Student: The target is the oligogalacturonate-specific porin KdgM family protein from Yersinia, possibly just one domain of it: PGFSLDSTSDSNNYRPYIRGKVAFTDDFSTSLRYRPYYKRNQPAQTKSTEKGHEFTMLFAYNFLKDYSAEYELNYKKSEDEILANKEKYEWAHDVKIAYKWDKNWKPYMAIGNVPGSKVTDERQTRYRVGIQYSFG
The starting binder is a minibinder of 82 residues: GEVEEEFAEVAERQLQHVEDEAEDMAEEVEKTGKSIIQFELTVYPNGEGYLFLFFSITIPIYHKGHVVVFVLQVAVPVKVHN

Structure prediction before any mutation:
């Protein structure tokens, strides 16, 4: 289990979480994270509260010896506020493929489909490319 | 305006993504005992791009049977213009 906090001059955001993982085979696993959130906005003239529930499901596959793929599904359900799709809920999707180049280096790329803004009410495609270096 | 508001919402969403990745890396560091540095470029279709450097470095300190882990996280957003 874990807990995260962040704070700004205008808000406090509290997001404790619980995560469970099940390895069905040596090459396939899934995990589920439940993260309730409570964010208190305290601008100088207005106070507001954003609260709700976030669920994250991850499916992870290993293949071809050194490759891995992950599918991540995120669901957010607000209790009161309208989210970016003008609903009290939103979904996000992401697919990542990584290659274990050696024991230290793991380049990856990903494509996601995430909620847009409250203004446009359009979903956005998100592209990511990166590399992870592990040591110690 | 609407453009500035949309930009702020995308930036906030990107910060949430960074925080989520940092949590995942911290868990991986705790599980494996290894430190991780990660570089990531994120690009959105509206032309905005972000470059992030992530650290998750484990520094174990043993005191009366406790282990204290310090995690350093750095994110550097860089906007990409058309």
């Amino acid at each position: 289990p874990g807990f995260s906090l962040d704070s700004t001059s205008d808000s406090n955001n509290y997001r404790p979480y619980i995560r469970g993982k099940v390895a069905f085979t040596d090459d396939f696993s899934t995990s589920l994270r439940y993260r309730p959130y409570y964010k208190r906005n305290q601008p100088a003239q207005t106070k507001s509260t954003e609260k709700g529930h976030e669920f994250t499901m991850l499916f992870a596959y290993n293949f071809l010896k050194d490759y891995s793929a992950e599918y991540e599904l995120n669901y957010k359900k607000s209790e009161d506020e309208i989210l970016a799709n003008k609903e009290k809920y939103e979904w996000a999707h992401d697919v990542k493929i990584a290659y274990k180049w050696d024991k230290n280096w793991k380049p990856y790329m990903a494509i996601g489909n995430v909620p847009g803004s409250k203004v446009t009410d359009e979903r956005q495609t998100r592209y990511r490319v990166g590399i992870q270096y592990s040591f110690g | 305006g609407e453009v500035e508001e949309e930009f702020a919402e995308v930036a906030e969403r990107q910060l949430q993504h960074v925080e989520d990745e940092a949590e995942d890396m911290a868990e991986e560091v705790e599980k494996t005992g290894k430190s991780i540095i990660q570089f990531e470029l994120t690009v959105y279709p509206n032309g905005e791009g972000y470059l992030f450097l992530f650290f998750s470095i484990t520094i174990p300190i043993y005191h009366k049977g406790h282990v204290v882990v310090f995690v350093l996280q750095v994110a550097v957003p860089v906007k990409v213009h058309n």
What does the site look like?

Tutor: In the model, the binder uses two elements. Its first strand, S35 to P45, lies along the target strand that runs from Q124 to F135, and the two backbones hydrogen-bond. Its first helix is rich in acids and faces target bases such as R15, R19, R33, R35, K39 and R128. All of these structures, and the direction of every binding change we discuss, are computed predictions that no measurement has confirmed.

Student: First step: Q16K, on the helix. What does a positive charge do there?

Tutor: It is predicted to be neutral. Q16 has no steady target contact, and K16 only comes near K76 of the target, a like charge. A contact that marginal probably matters little either way. The baseline stays as it was.

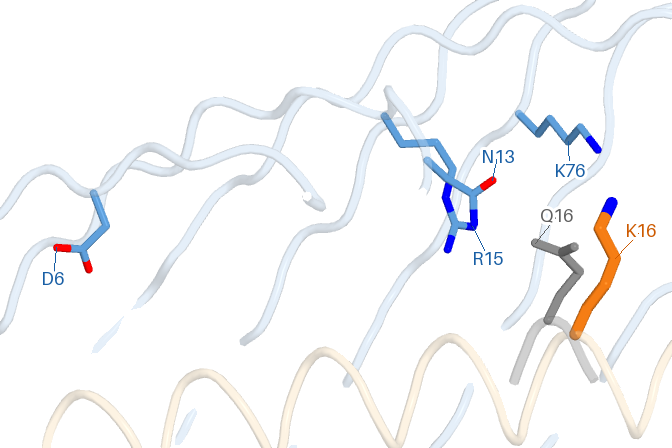
Close-up of Q16K with target residues D6, N13, R15 and K76; the old side chain is gray, the new one orange and the target blue. In every panel, a dashed line is a polar contact in that particular model; the description keeps to bonds found in a majority of the models.

Student: Next, E9D, near the start of the helix. The acid stays but gets shorter.

Tutor: The model sees no real difference in binding. E9's side chain hydrogen-bonds to the backbone of the target's K118 and rests against that residue. D9 keeps both contacts and also touches S117. The shared negative charge probably explains the tie. The change isn't carried forward.

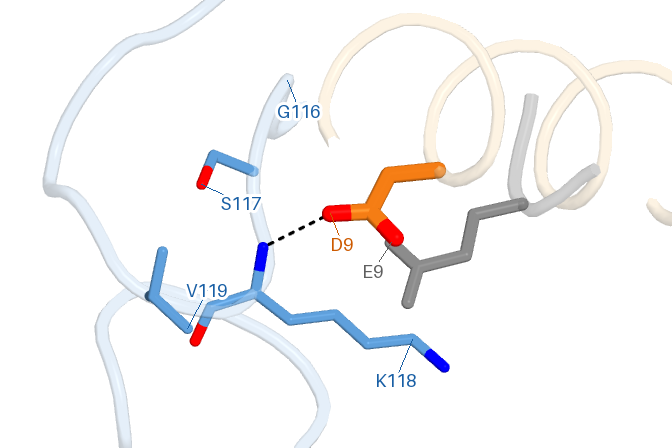
Close-up of E9D with target residues G116, S117, K118 and V119.

Student: Then K34L, in the loop just before the strand. Does an oily side chain help?

Tutor: Computed binding neither rises nor falls. K34 already lies against the target's F135, and L34 does the same while also reaching G136. Both side chains can cover an aromatic ring, which may be why the swap makes no difference. K34 stays.

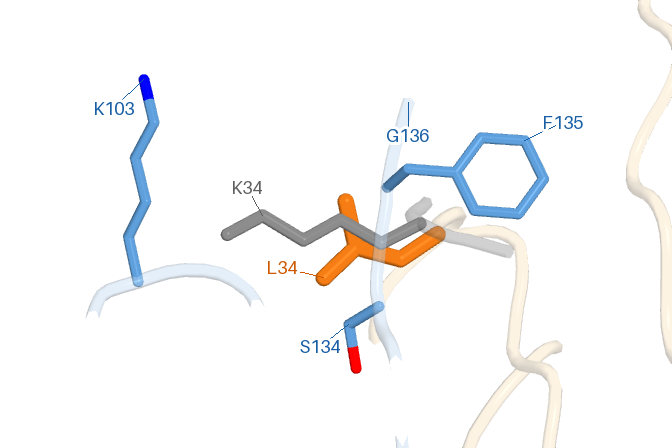
Close-up of K34L with target residues K103, S134, F135 and G136.

Student: What about E27F, further along the helix? E27 has a salt bridge with the target's R19.

Tutor: The prediction is neutral, even though that salt bridge goes. F27 still lies against R19, so contact with the arginine's side chain may make up for the lost charge pair. The baseline keeps E27.

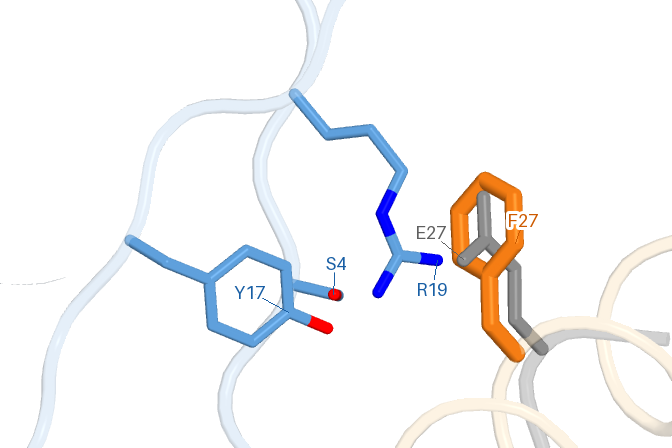
Close-up of E27F with target residues S4, Y17 and R19.

Student: And a larger aromatic at the same place, E27W?

Tutor: That is about as likely to bind as the baseline, by the model. W27 also gives up the salt bridge and keeps its packing against R19. Phenylalanine and tryptophan come out alike, so extra aromatic size seems to bring nothing here. E27 remains.

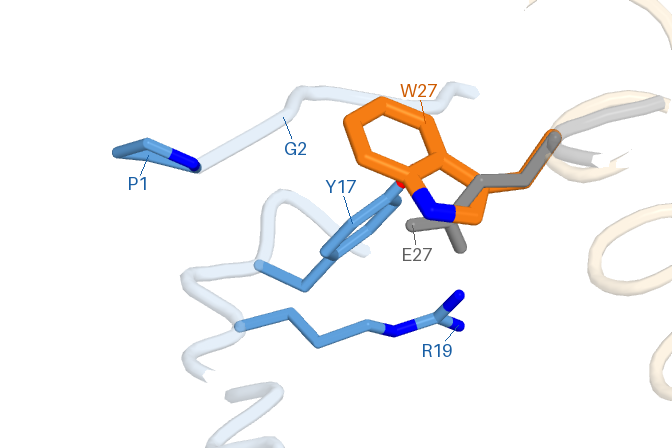
Close-up of E27W with target residues P1, G2, Y17 and R19.

Student: Now E21Q, mid-helix. It removes the charge but keeps nearly the same shape.

Tutor: Predicted binding holds level. E21 forms a salt bridge with the target's R128, while Q21 only grazes it. This charge pair may add little, perhaps because the binder's E40 also pairs with R128. The baseline doesn't change.

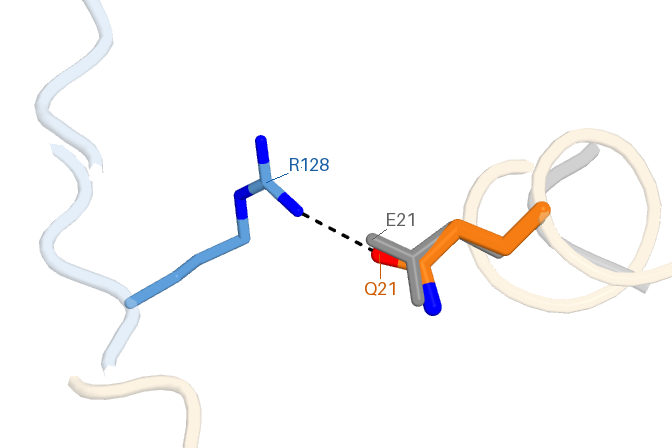
Close-up of E21Q with target residue R128.

Student: E40 is on the strand, then. What does shortening it do, as E40D?

Tutor: It is predicted to destabilize the complex. E40 hydrogen-bonds to the target's Y108, packs against Y108 and R128, and forms a salt bridge with R128. D40 keeps the hydrogen bond and the salt bridge but loses the packing on Y108. The shorter side chain probably covers less of the tyrosine. E9 also loses its packing on K118, so the cause may not be purely local. E40 stays.

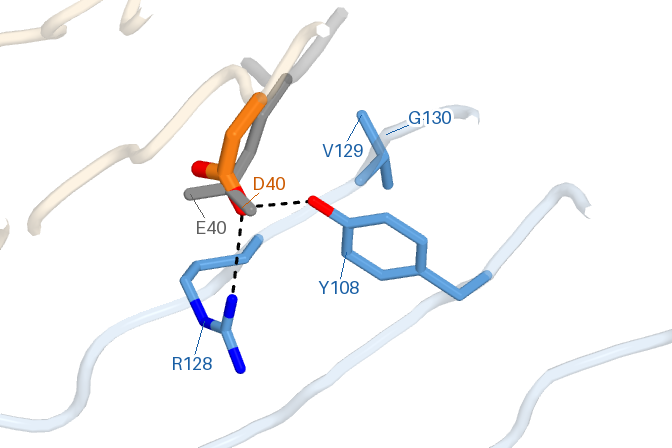
Close-up of E40D with target residues Y108, R128, V129 and G130.

Student: Next, R13L on the helix. R13's side chain hydrogen-bonds to the backbone of the target's G116, so what happens without it?

Tutor: The design is more likely to bind, by the model, and R13L joins the baseline. The contacts don't readily explain this. L13 loses the hydrogen bond and only skims P115 and Q124. Elsewhere, E9 gains a hydrogen bond to S117 and I37 packs on Y133, while F39 and L41 lose some packing.

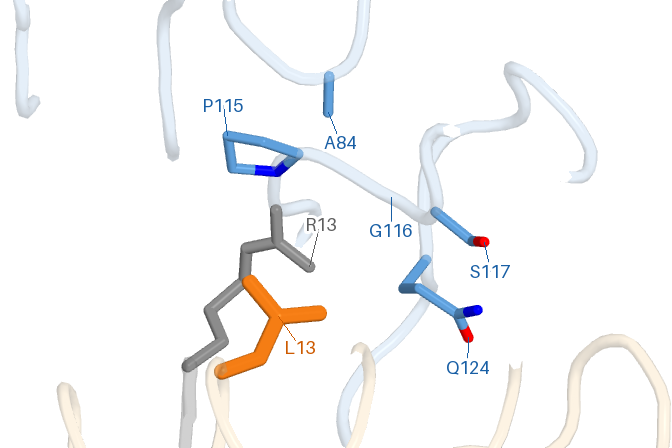
Close-up of R13L with target residues A84, P115, G116, S117 and Q124.

Student: With L13 in place, does E21Q behave any differently?

Tutor: No, it is again predicted to be neutral. The salt bridge with R128 disappears, and Q21 makes only slight contact with Y108 and R128. Two backgrounds now agree that the charge at 21 can go at little predicted cost. E21 is kept all the same.

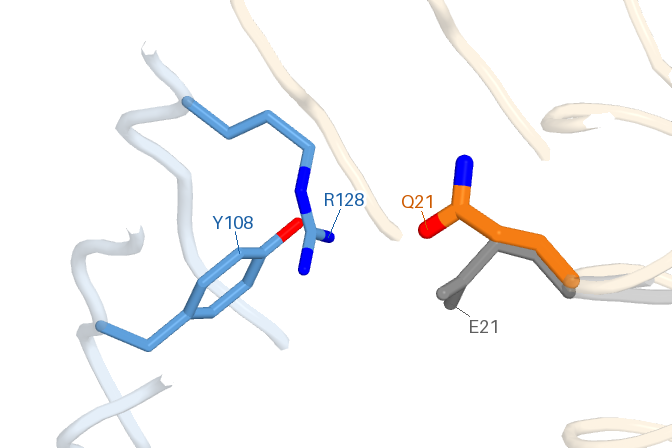
Close-up of E21Q, on the baseline with L13, with target residues Y108 and R128.

Student: Try the same swap two residues earlier: E19Q. E19 has a salt bridge with the target's R15 but also sits near D6, another acid.

Tutor: Predicted binding is essentially unchanged. Q19 replaces the salt bridge with a hydrogen bond to R15 and packs against D6. Losing an attraction and a repulsion together may roughly balance out. The baseline stands.

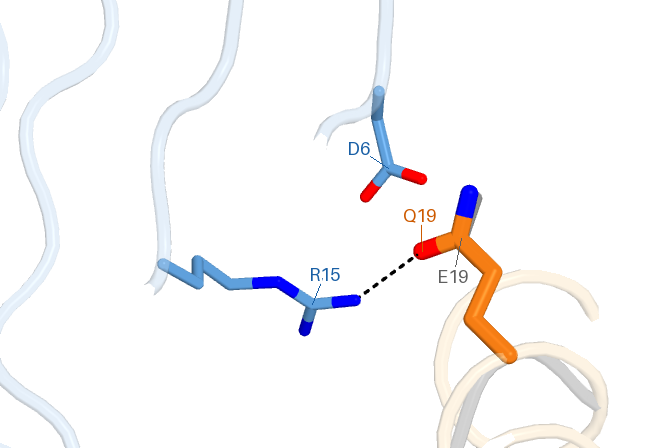
Close-up of E19Q with target residues D6 and R15.

Student: Back to position 9, this time with E9V. It has no charge and no polar group.

Tutor: This one is predicted to be deleterious. E9 hydrogen-bonds to S117 and to the backbone of K118, and packs on both residues. V9 merely brushes the surfaces around it. Valine's side chain can't hydrogen-bond or pair with a lysine, which probably hurts, whereas aspartate can do both and held level earlier. The salt bridge between E21 and R128 also vanishes, though E21Q suggests that loss alone is tolerable. E9 stays.

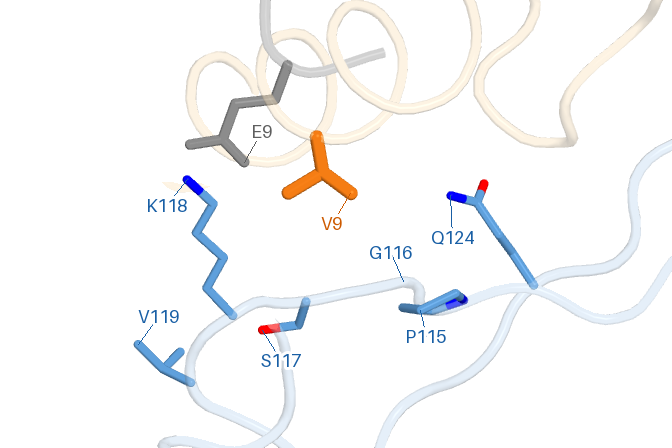
Close-up of E9V with target residues P115, G116, S117, K118, V119 and Q124.

Student: What about G47K, in the loop after the strand? G47 has no steady contact with the target.

Tutor: Computed binding goes up, and G47K joins R13L in the baseline. K47 packs against the target's E122 and forms a salt bridge with it. That is a tempting explanation, but other contacts move too: H17 gains a hydrogen bond to R126, while E19 and E23 each lose a salt bridge. The cause stays open.

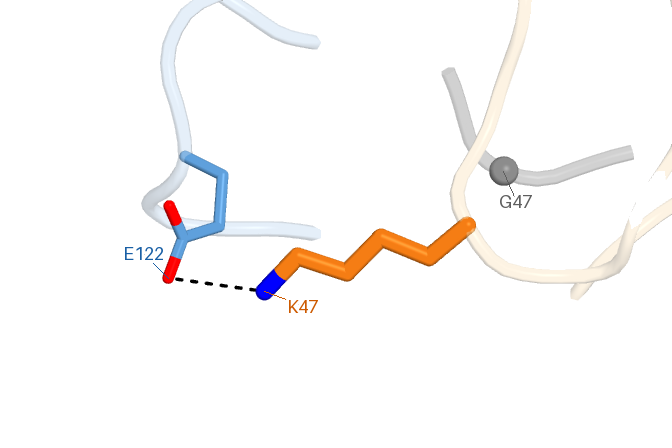
Close-up of G47K with target residue E122.

Student: Q38 is on the strand, touching the target's Y108 and Q132. What if it becomes oily, as Q38I?

Tutor: The model rates it no better and no worse. Q38 hydrogen-bonds to both residues and packs on both, while I38 keeps only the packing on Y108. Isoleucine's greasy contact with the tyrosine may offset the lost hydrogen bonds. Q38 remains.

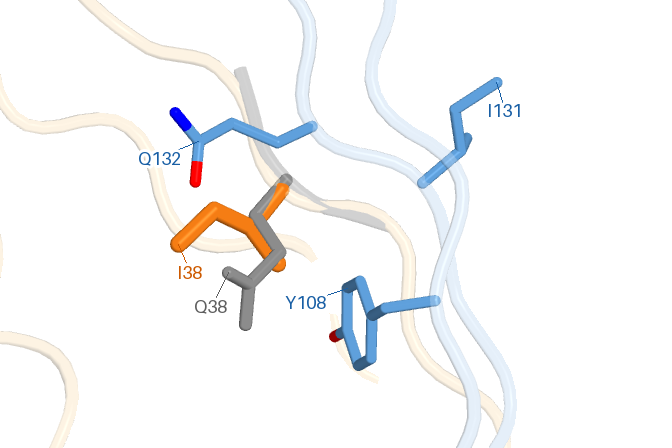
Close-up of Q38I with target residues Y108, I131 and Q132.

Student: And the reverse kind of swap on the same strand, I36T?

Tutor: It is predicted to be neutral. I36 packs on the target's Q132, and so does T36. The neighbor is polar, so it probably has no strong preference between an oily side chain and a small polar one. The baseline keeps I36.

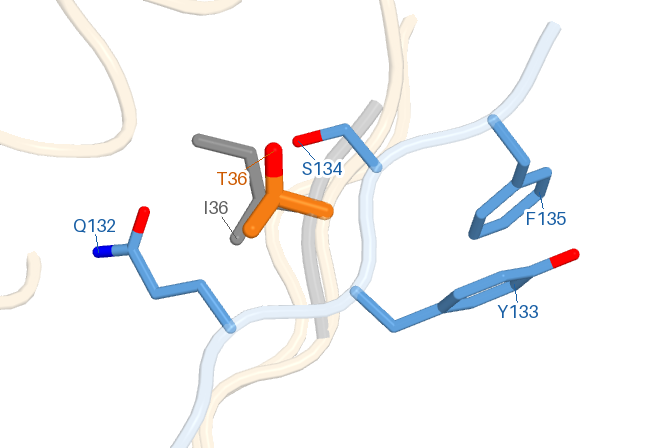
Close-up of I36T with target residues Q132, Y133, S134 and F135.

Student: Now K47E. If the salt bridge with E122 matters, reversing the charge should show it.

Tutor: Yet the complex is predicted to be about as stable as before. E47 loses the salt bridge and sits near E122 as a like charge. So that charge pair is probably not what sets lysine apart from glycine at 47, and the contacts don't show what does. K47 is kept.

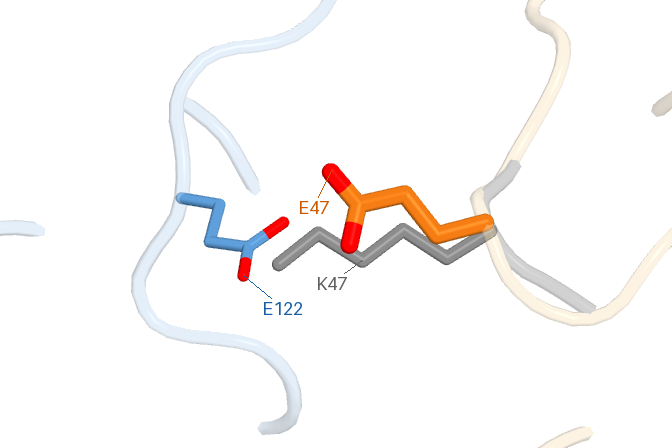
Close-up of K47E with target residue E122.

Student: Another charge reversal: E23R, on the helix. E23 pairs with the target's R15 and R35.

Tutor: Surprisingly, it has no clear predicted effect. R23 gives up both salt bridges and ends up near the same two arginines as a like charge. E23 is also close to the target's D10, a repulsion that R23 no longer shows, but the contacts don't fully account for the tie. The baseline is unchanged.

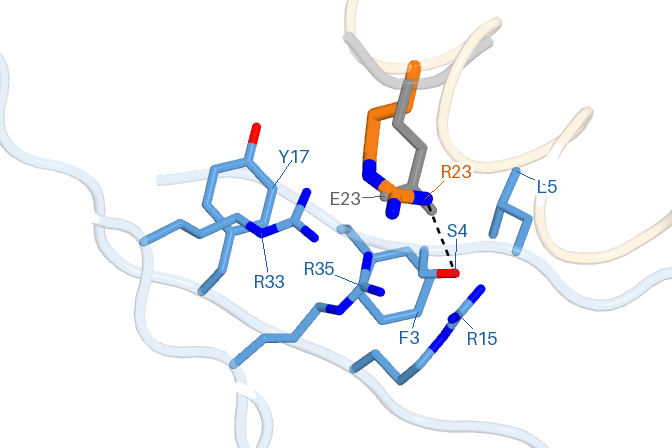
Close-up of E23R with target residues F3, S4, L5, R15, Y17, R33 and R35.

Student: F39Y, in the middle of the strand, adds just a hydroxyl. Does that register?

Tutor: Not in the prediction, which is neutral. Both residues pair backbone to backbone with the target's I131 and pack against it. Tyrosine keeps the aromatic ring, which is probably why little changes. F39 stays.

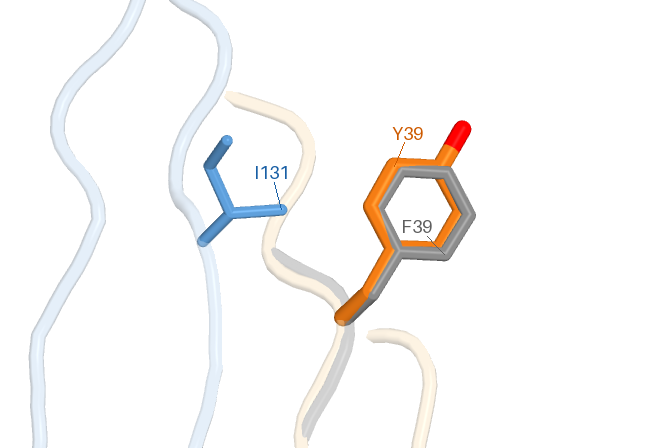
Close-up of F39Y with target residue I131.

Student: Position 16 took a positive charge earlier. What about a negative one, Q16E?

Tutor: It is neither more nor less likely to bind, by the model. Q16 only grazes the target's R15, and E16 comes near E54, a like charge. Neither charge shifts the prediction, which suits a position at the margin of the interface. Q16 stays.

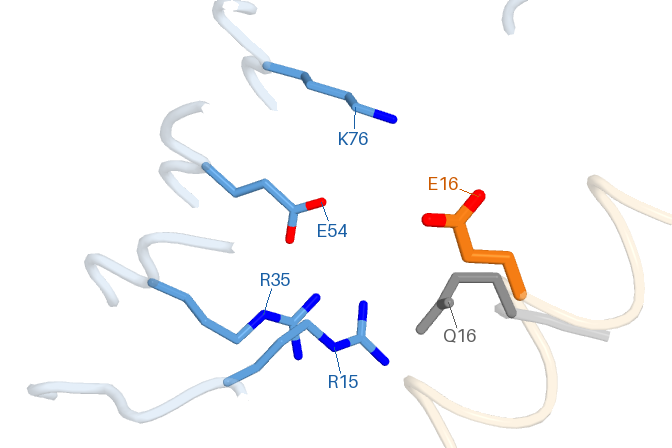
Close-up of Q16E with target residues R15, R35, E54 and K76.

Student: And Q38N, a shorter version of the same side chain?

Tutor: Predicted binding stays level here as well. N38 keeps the hydrogen bond to Y108 but loses the one to Q132, along with the packing on both. Isoleucine kept different contacts and also tied, so no single contact of Q38 looks essential. The baseline keeps Q38.

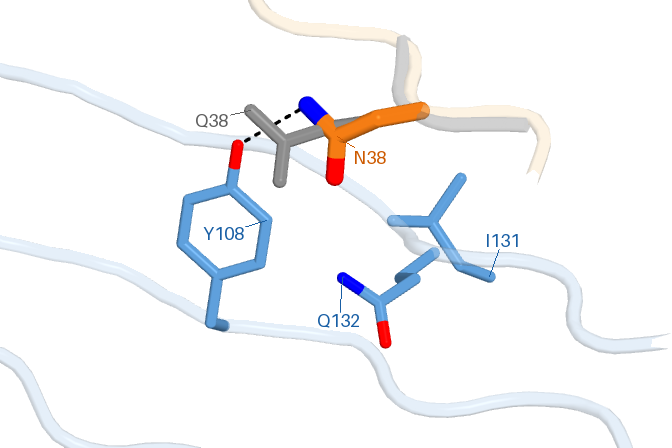
Close-up of Q38N with target residues Y108, I131 and Q132.

Student: Which design is the best overall?

Tutor: It is the starting binder with two changes, R13L plus G47K. It is predicted to bind far better than the start, and its modelled interface is confident. Its sequence is: GEVEEEFAEVAELQLQHVEDEAEDMAEEVEKTGKSIIQFELTVYPNKEGYLFLFFSITIPIYHKGHVVVFVLQVAVPVKVHN

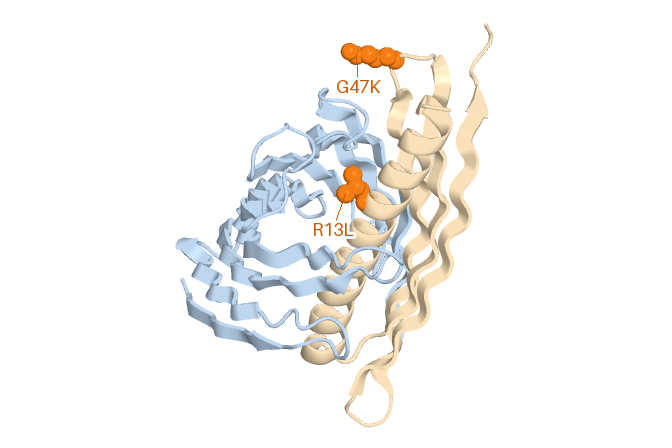
The whole final complex, with the target in pale blue, the binder in pale orange and the side chains that differ from the start as orange spheres.

Student: So what does this target want from a binder?

Tutor: The predictions favor a strand that pairs with the target's Y127 to F135, as S35, I37, F39, L41 and V43 do through their backbones. Those backbone bonds were never tested directly, but side chains along the strand can vary: 36 accepts isoleucine or threonine, 38 accepts glutamine, isoleucine or asparagine, and 39 accepts phenylalanine or tyrosine.

Position 40 is stricter. It favors glutamate, long enough to cover Y108 while pairing with R128, so avoid shortening it to aspartate. Position 9 favors an acid beside S117 and K118, so avoid valine there.

Position 13 favors leucine over arginine, and 47 favors lysine over glycine, with glutamate about equal to lysine. The contacts explain neither gain well, so treat both as observations rather than rules.

An acidic helix suits a target face this rich in arginine, but not every acid is needed. Positions 19 and 21 tolerate glutamine, 27 tolerates large aromatics, and 23 even tolerates arginine. D20 and D24, which also pair with target arginines, were never varied, so their importance is still a guess.